The chemical problem at this site was how to cover a mostly helical surface where acidic side chains, glutamines and an arginine lay alongside leucines and valines. A binder has to bury the greasy parts without stranding the polar ones. The target was an Asp23/Gls24 family envelope stress response protein from Mycoplasmatota, possibly just one domain of it, and the binder was an antibody Fv. Nothing was measured: every structure and outcome here came from prediction.

Target sequence: MNVITVSSGLNQTYSVSEDVLIQLIQQCASEVGNIKLDGTPKIVFNKDFSNASFIIDVKVKRNKNLGEVIDQFTSEFQSRFESLIDIKPQNIRVCFTDNY

Starting Fv: VH: QVQLQQSDAELVKPGASVKISCKASGYTFTVFTMHWVKQKPEQGLEWIGYIKSFRDRLKYNEKFKGKATLTADKSSSTAYMQLNSLTSEDSAVYFCKMSHSGYWGQGTTLTVSS VL: DIVMTQSQKFMSTSLGNRVSVTCKASQNAGAKGAWFQQKPGQSPKTLIYSGKFIYSGVPDRFTGSGSGTDFTLTINNVQSEDLAEYFCQQSYSGKPTFGGGTKLEIK

HC and LC mark the binder's heavy and light chains, each numbered sequentially, and residues without either label belong to the target. Each candidate was built on the best design so far, called the template, and compared with it.

The first candidate combined HC T28L, HC R55I and LC I54V. HC Thr28 had grazed Gln23, HC Arg55 had rested on Tyr14, and LC Ile54 had made backbone hydrogen bonds to Gly33 and Gln72. The variant was predicted to associate about as readily as the template, which was kept. HC Leu28 packed against Gln23, while the other two new residues only brushed the target, so a small gain may have offset small losses.

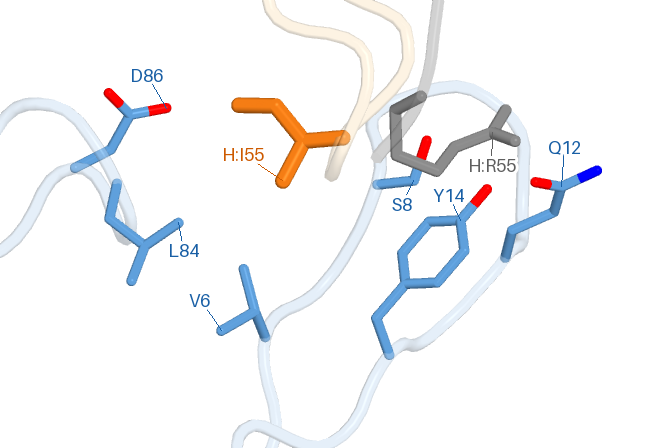
HC R55I near target Tyr14, Leu84 and Asp86, with the old side chain gray, the new one orange and target residues blue. In every panel, a dashed line is a polar contact in that particular model; the text follows the consensus of the predictions, so the two can differ.

Next came HC Y27E, LC Y49D and LC F53Y. HC Tyr27 had no steady contact, framework residue LC Tyr49 had hydrogen-bonded to Gln72 and packed on Glu76, and LC Phe53 had leaned on Gln72. The set was judged likely to be detrimental to binding. The model could not place this variant reliably, leaving no contacts to interpret, although an aspartate facing Glu76 was a plausible source of repulsion.

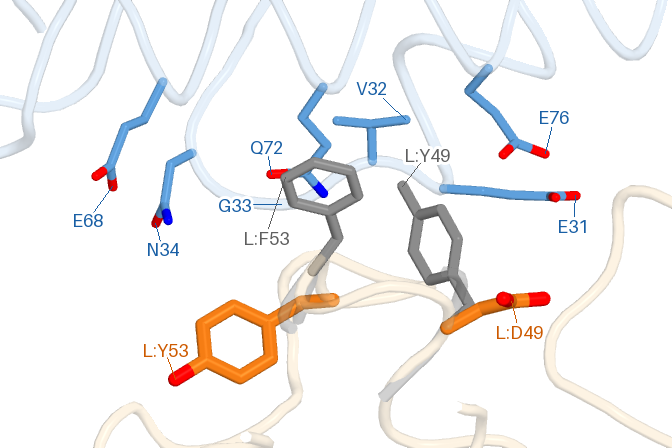
LC Y49D and LC F53Y laid onto the template's pose, near target Gln72 and Glu76.

HC R55Y, HC Y103R and LC F53L were then tried together. Positions HC 55 and LC 53 had touched Tyr14 and Gln72 respectively, while HC Tyr103 in CDR-H3 had hydrogen-bonded to Gln27 and packed on Glu31. Against the template, the variant lost on predicted affinity. Its placement was also uncertain, so the structure could not say which mutation was responsible.

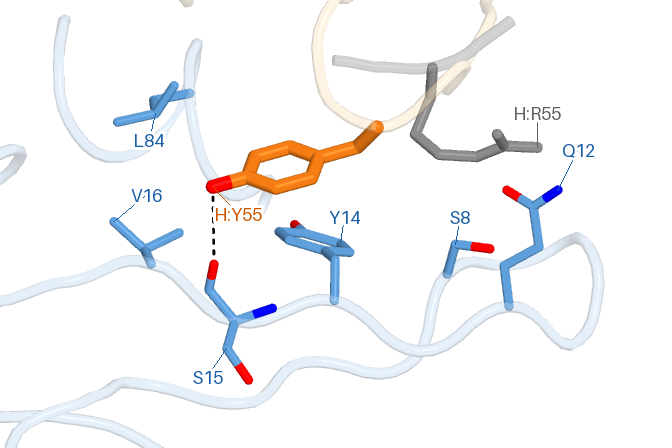
HC R55Y near target Tyr14, Val16 and Leu84.

Another candidate paired HC V31I in CDR-H1 with HC K52L in CDR-H2. The valine had packed on Leu84, and the lysine had hydrogen-bonded to the Ser83 backbone. With these mutations, the modelled binder held the target more firmly, and it became the template. HC Ile31 reached Val20, Gln23, Leu24 and Leu84, and HC Leu52 also settled on Leu84. HC Phe32 gained packing on Leu24 and Gln27, though HC His100 let go of Arg80. Together, the pair probably covered the hydrophobic patch better.

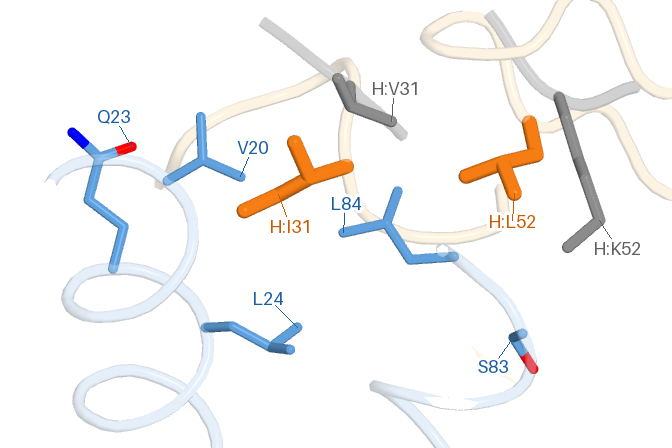
HC V31I and HC K52L beside target Val20, Leu24 and Leu84.

HC T33Q, LC F53W and LC I54R followed. HC Thr33 had no lasting contact, while the two CDR-L2 residues had lain against Gln72, with LC Ile54 also bonded to Gly33. This variant was expected to associate more readily, and all three mutations were carried forward. LC Trp53 spread across Glu68, Asp71 and Gln72, LC Arg54 kept only the backbone bond to Gln72, and HC Gln33 brushed Ser83. The broader ring may have outweighed contacts lost elsewhere, but it was not tested alone.

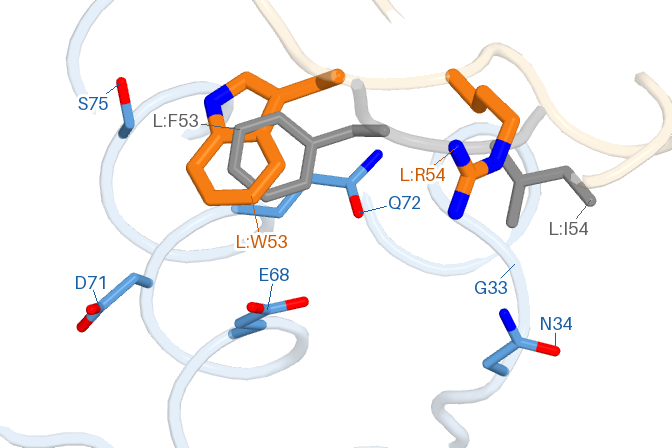
LC F53W and LC I54R near target Glu68, Asp71 and Gln72.

The next set was HC I31Y, HC Y103K and LC S50T. HC Ile31 had covered Val20, Leu24 and Leu84, HC Tyr103 had packed on Glu31, and LC Ser50 had grazed Glu76. The prediction was that the set would harm binding. HC Tyr31 retained only Val20, and the other two had no steady partner. A rigid phenol ring may have fitted the aliphatic patch less well than isoleucine.

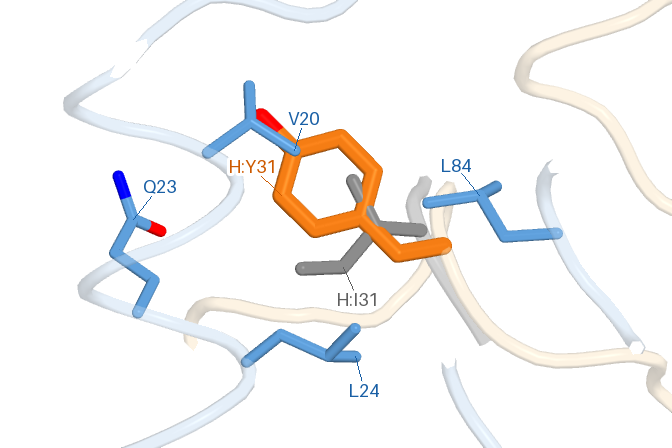
HC I31Y near target Val20, Leu24 and Leu84.

HC F32E, HC L52F and LC Y49W replaced residues that had contacted, in order, Leu24 and Gln27, Leu84, and Gln72 and Glu76. On computed affinity, the variant lost to the template. HC Glu32 formed a salt bridge with Arg80 but sat close to Glu31 and gave up the packing on Leu24. HC Phe52 packed on Ser83 and Leu84, while LC Trp49 hardly reached Glu76. The new ion pair apparently could not pay for the like-charge neighbor and the lost contacts.

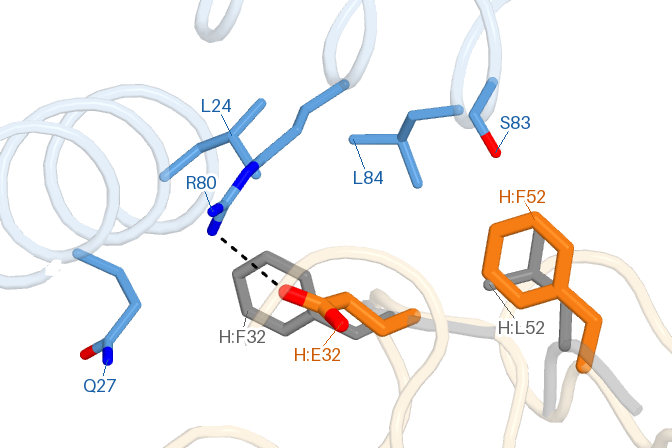
HC F32E and HC L52F near target Leu24, Arg80 and Leu84.

HC L52I, on its own, swapped the leucine lying on Leu84 for its isomer. The modelled binder held the target far less firmly. HC Ile52 only skimmed Ser83 and Leu84, and a new hydrogen bond from HC Gln33 to Ser83 did not compensate. Isoleucine branches nearer the backbone, which likely put its bulk in the wrong place despite the similar hydrophobicity.

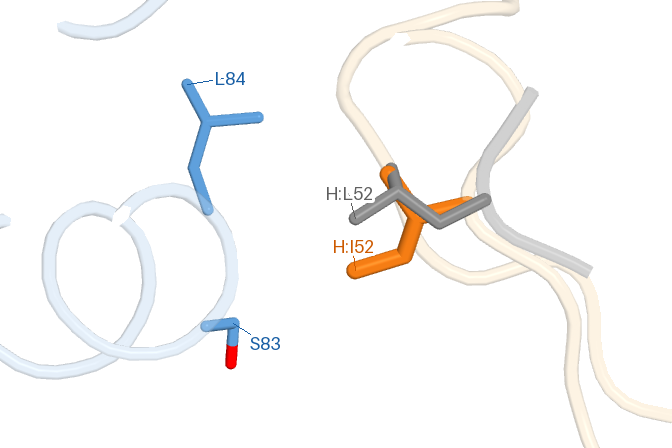
HC L52I beside target Ser83 and Leu84.

HC R57W was then combined with LC Y49Q. The arginine had formed a salt bridge with Asp86, and the tyrosine had engaged Gln72 and Glu76. The variant was predicted to associate less readily than the template. HC Trp57 merely packed on Asp86, LC Gln49 kept Glu76 without the bond to Gln72, and HC Ile31 slipped off Leu84. Either lost polar interaction could have contributed.

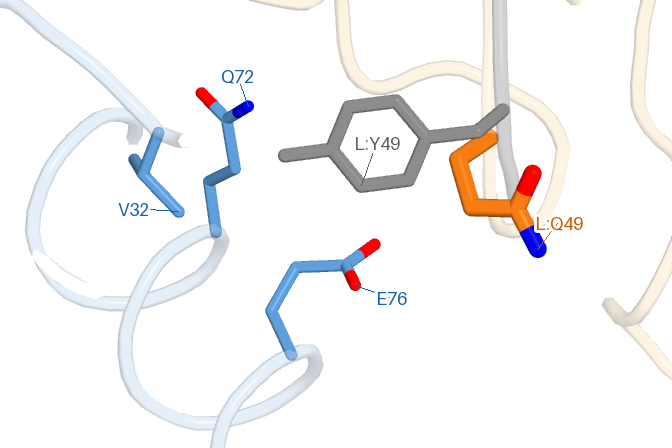
LC Y49Q near target Gln72 and Glu76.

HC R57M and HC M98L changed the partner of Asp86 and a CDR-H3 methionine that had packed on Gln27. The pair was likely detrimental to binding in the model. Neither new side chain found a steady contact, and HC Ile31 lost Val20 and Leu84. Methionine has much of arginine's reach but no charge, so the missing salt bridge was again a suspect.

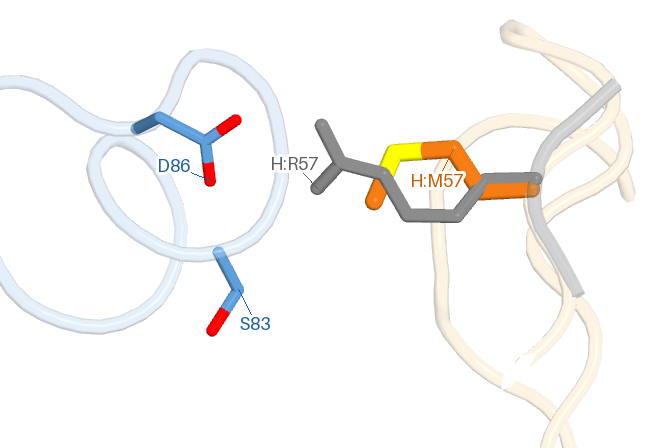
HC R57M near target Ser83 and Asp86.

HC Y103P and LC Y49K replaced two tyrosines, the first on Glu31 and the second on Gln72 and Glu76. The variant tied with the template on predicted affinity and was not adopted. HC Pro103 made no steady contact. LC Lys49 formed a salt bridge with Glu76 but came close to Arg80, so attraction may have roughly balanced repulsion and lost packing.

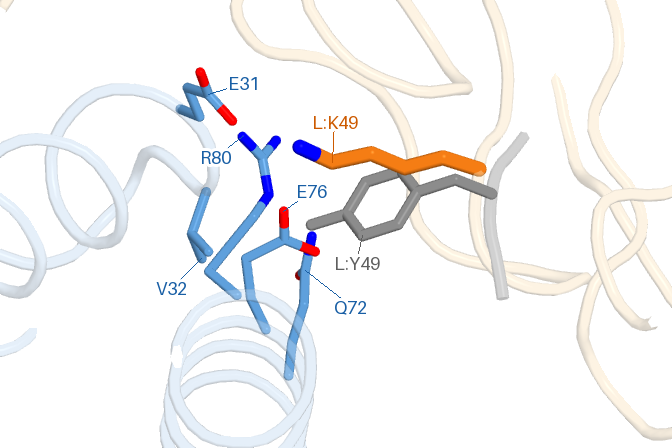
LC Y49K among target Gln72, Glu76 and Arg80.

HC S101G removed a CDR-H3 side chain that had only grazed Glu31 and Arg80. With this single mutation, the binder was predicted to hold the target more firmly, making it the new template. The glycine itself touched little, but HC Tyr103 gained a hydrogen bond to Glu31 and LC Tyr55 gained one to Glu76. Extra room or backbone freedom probably let these neighbors settle onto the acids.

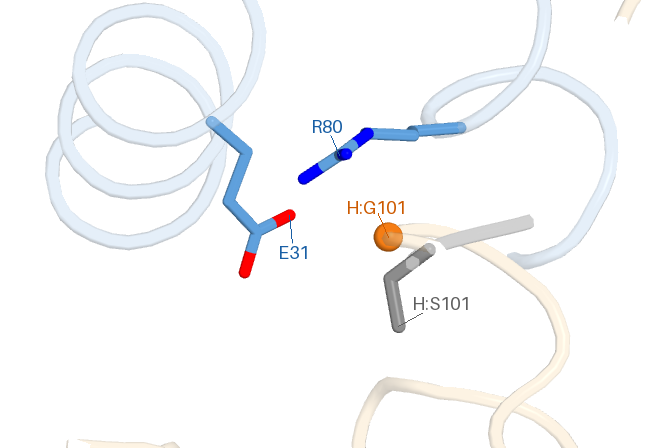
HC S101G near target Glu31 and Arg80.

HC F32N, HC G101P and LC Y55A came next. HC Phe32 had packed on Leu24 and Arg80, HC Gly101 had lightly touched Glu31, Glu76 and Arg80, and LC Tyr55 had bonded to Glu76. The variant was computed to associate less readily. HC Asn32 hydrogen-bonded to Gln27, but the proline and alanine had no steady contacts, and HC His100 lost Ser79. Removing two rings while stiffening the loop offered several possible causes.

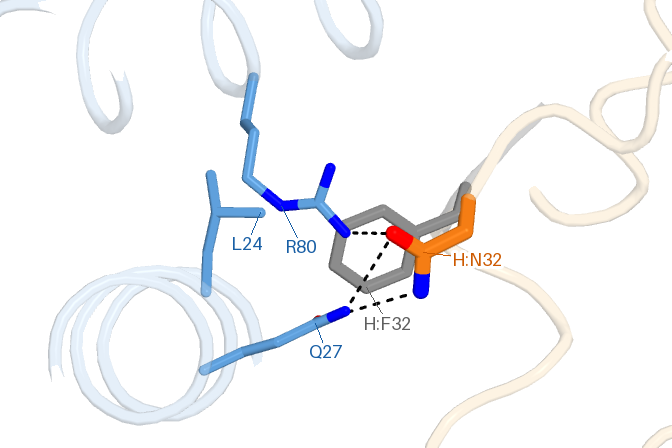
HC F32N near target Leu24, Gln27 and Arg80.

HC R55W was paired with HC H100Q. By now HC Arg55 packed on Val6, hydrogen-bonded to the Ser7 and Leu84 backbones, bonded to Ser8 through its own backbone and formed a salt bridge with Asp86. HC His100 bonded to Ser79 and packed on it and Arg80. The pair was predicted to be severely detrimental to binding. HC Trp55 packed on Val6, Tyr14, Val16 and Leu84 but kept only the hydrogen bond to Leu84. HC Gln100 made just glancing contact, and both tyrosine bonds to the glutamates disappeared. Added hydrophobic contact seemed a poor trade for so much polar bonding.

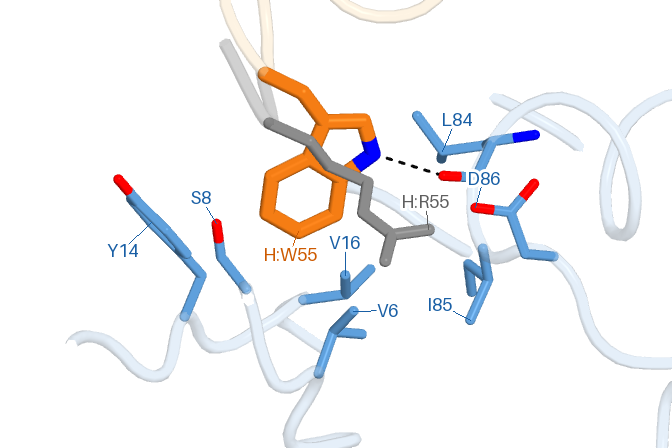
HC R55W among target Val6, Tyr14, Leu84 and Asp86.

HC F54L shrank a CDR-H2 side chain that had packed on Val16 and Leu84. Predicted affinity was a tie, so the template stood. The leucine only brushed Tyr14, Val16 and Leu84, suggesting that close packing by this ring contributed little.

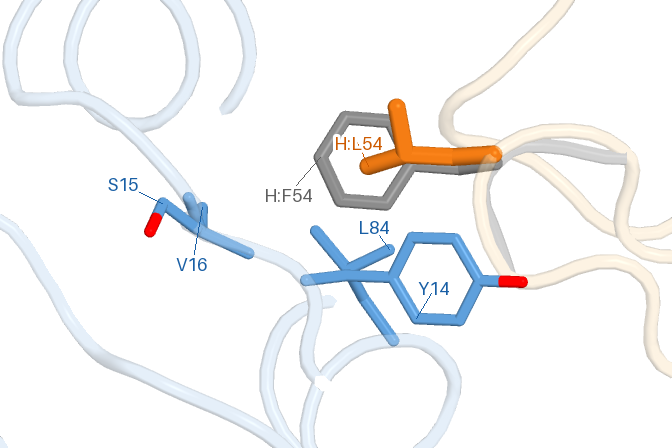
HC F54L near target Tyr14, Val16 and Leu84.

Another candidate carried HC R55F, HC G101S and LC S56G. HC Arg55 had held its network around Asp86, HC Gly101 had made only light contacts, and LC Ser56 had shared a backbone hydrogen bond with Glu31. The modelled binder held the target less firmly. HC Phe55 packed on Val6, Tyr14, Val16 and Leu84 without polar bonds, and the other two new residues only grazed Glu31 or Val32. HC Tyr103 also lost Glu31. Restoring the serine undid an earlier gain, so the arginine's share of the loss was unclear.

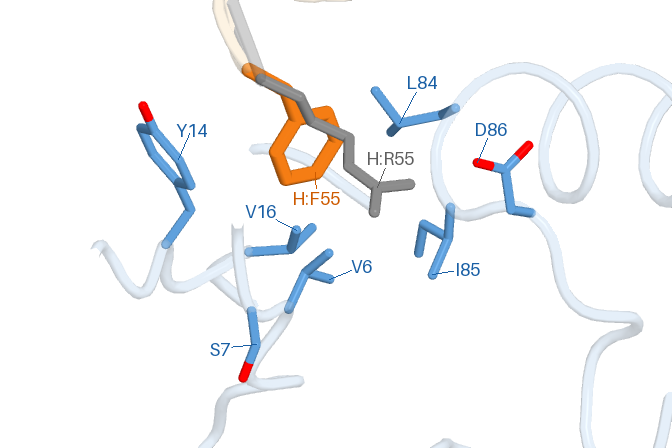
HC R55F among target Val6, Tyr14, Val16 and Asp86.

HC R57K, LC R54S and LC K95P altered the salt bridge partner of Asp86, a residue whose backbone bonded to Gln72, and a CDR-L3 lysine with no steady contact. The variant was expected to associate more readily and became the template. HC Lys57 kept the salt bridge, LC Ser54 kept the backbone bond, and LC Pro95 made no steady contact either. The contacts did not explain the gain.

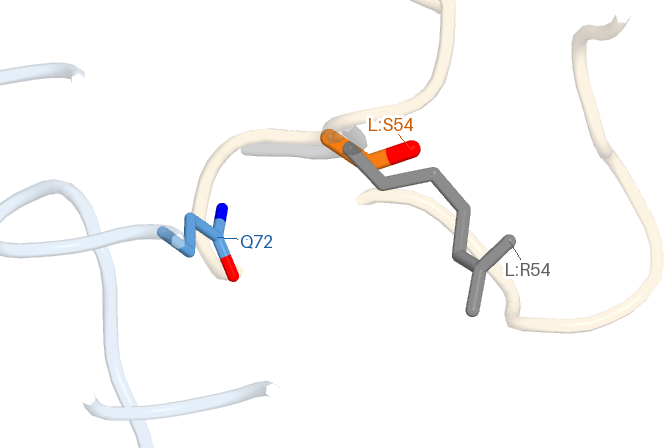
LC R54S beside target Gln72.

LC Y55S, tested alone, removed a ring that had packed on Glu31 and Glu76 and hydrogen-bonded to the latter. The variant lost heavily on predicted affinity. The serine had no steady contact, and HC Phe32, HC Gln33 and HC Asp56 lost interactions with Arg80, Ser83 and Tyr14 respectively. A hydroxyl evidently needed the ring to carry it to Glu76, and that ring may have steadied the whole interface.

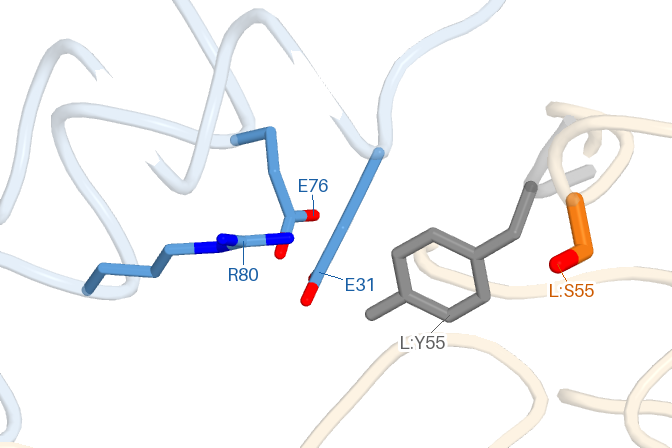
LC Y55S near target Glu31, Glu76 and Arg80.

The best design overall was therefore the candidate that introduced HC R57K, LC R54S and LC K95P. Relative to the start, it carried HC V31I, T33Q, K52L, R57K and S101G, plus LC F53W, I54S and K95P. It was predicted to bind far better than the starting Fv, with a confidently modelled interface.

Final Fv: VH: QVQLQQSDAELVKPGASVKISCKASGYTFTIFQMHWVKQKPEQGLEWIGYILSFRDKLKYNEKFKGKATLTADKSSSTAYMQLNSLTSEDSAVYFCKMSHGGYWGQGTTLTVSS VL: DIVMTQSQKFMSTSLGNRVSVTCKASQNAGAKGAWFQQKPGQSPKTLIYSGKWSYSGVPDRFTGSGSGTDFTLTINNVQSEDLAEYFCQQSYSGPPTFGGGTKLEIK

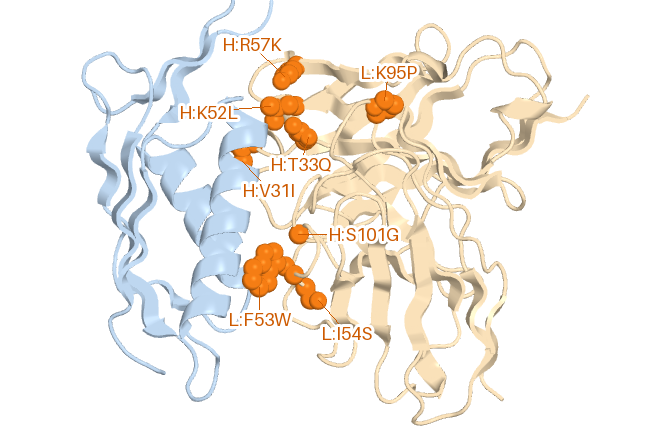
The final complex, with the target pale blue, the binder pale orange and side chains that differ from the start as orange spheres.

The predictions favored hydrophobic side chains of the right shape over Val20, Leu24 and Leu84, namely HC Ile31, HC Phe32 and HC Leu52. On the acidic face they favored aromatic rings: LC Tyr55 across Glu31 and Glu76, and LC Trp53 over Glu68, Asp71 and Gln72, with glycine at HC 101 apparently helping the tyrosines reach their partners. The single mutations gave the firmest evidence, supporting HC Leu52, HC Gly101 and LC Tyr55.

With less certainty, they favored positive residues near Asp86, arginine at HC 55 and lysine or arginine at HC 57, along with HC His100 on Ser79 and Arg80 and LC Tyr49 on Gln72 and Glu76. HC 54 tolerated leucine, and LC 54 worked mainly through its backbone. The changes to avoid were isoleucine at HC 52, a small residue at LC 55 and, judging from combined mutations, acids near Glu31 or Glu76 and aromatic or other uncharged replacements for the partners of Asp86 once those salt bridges had formed.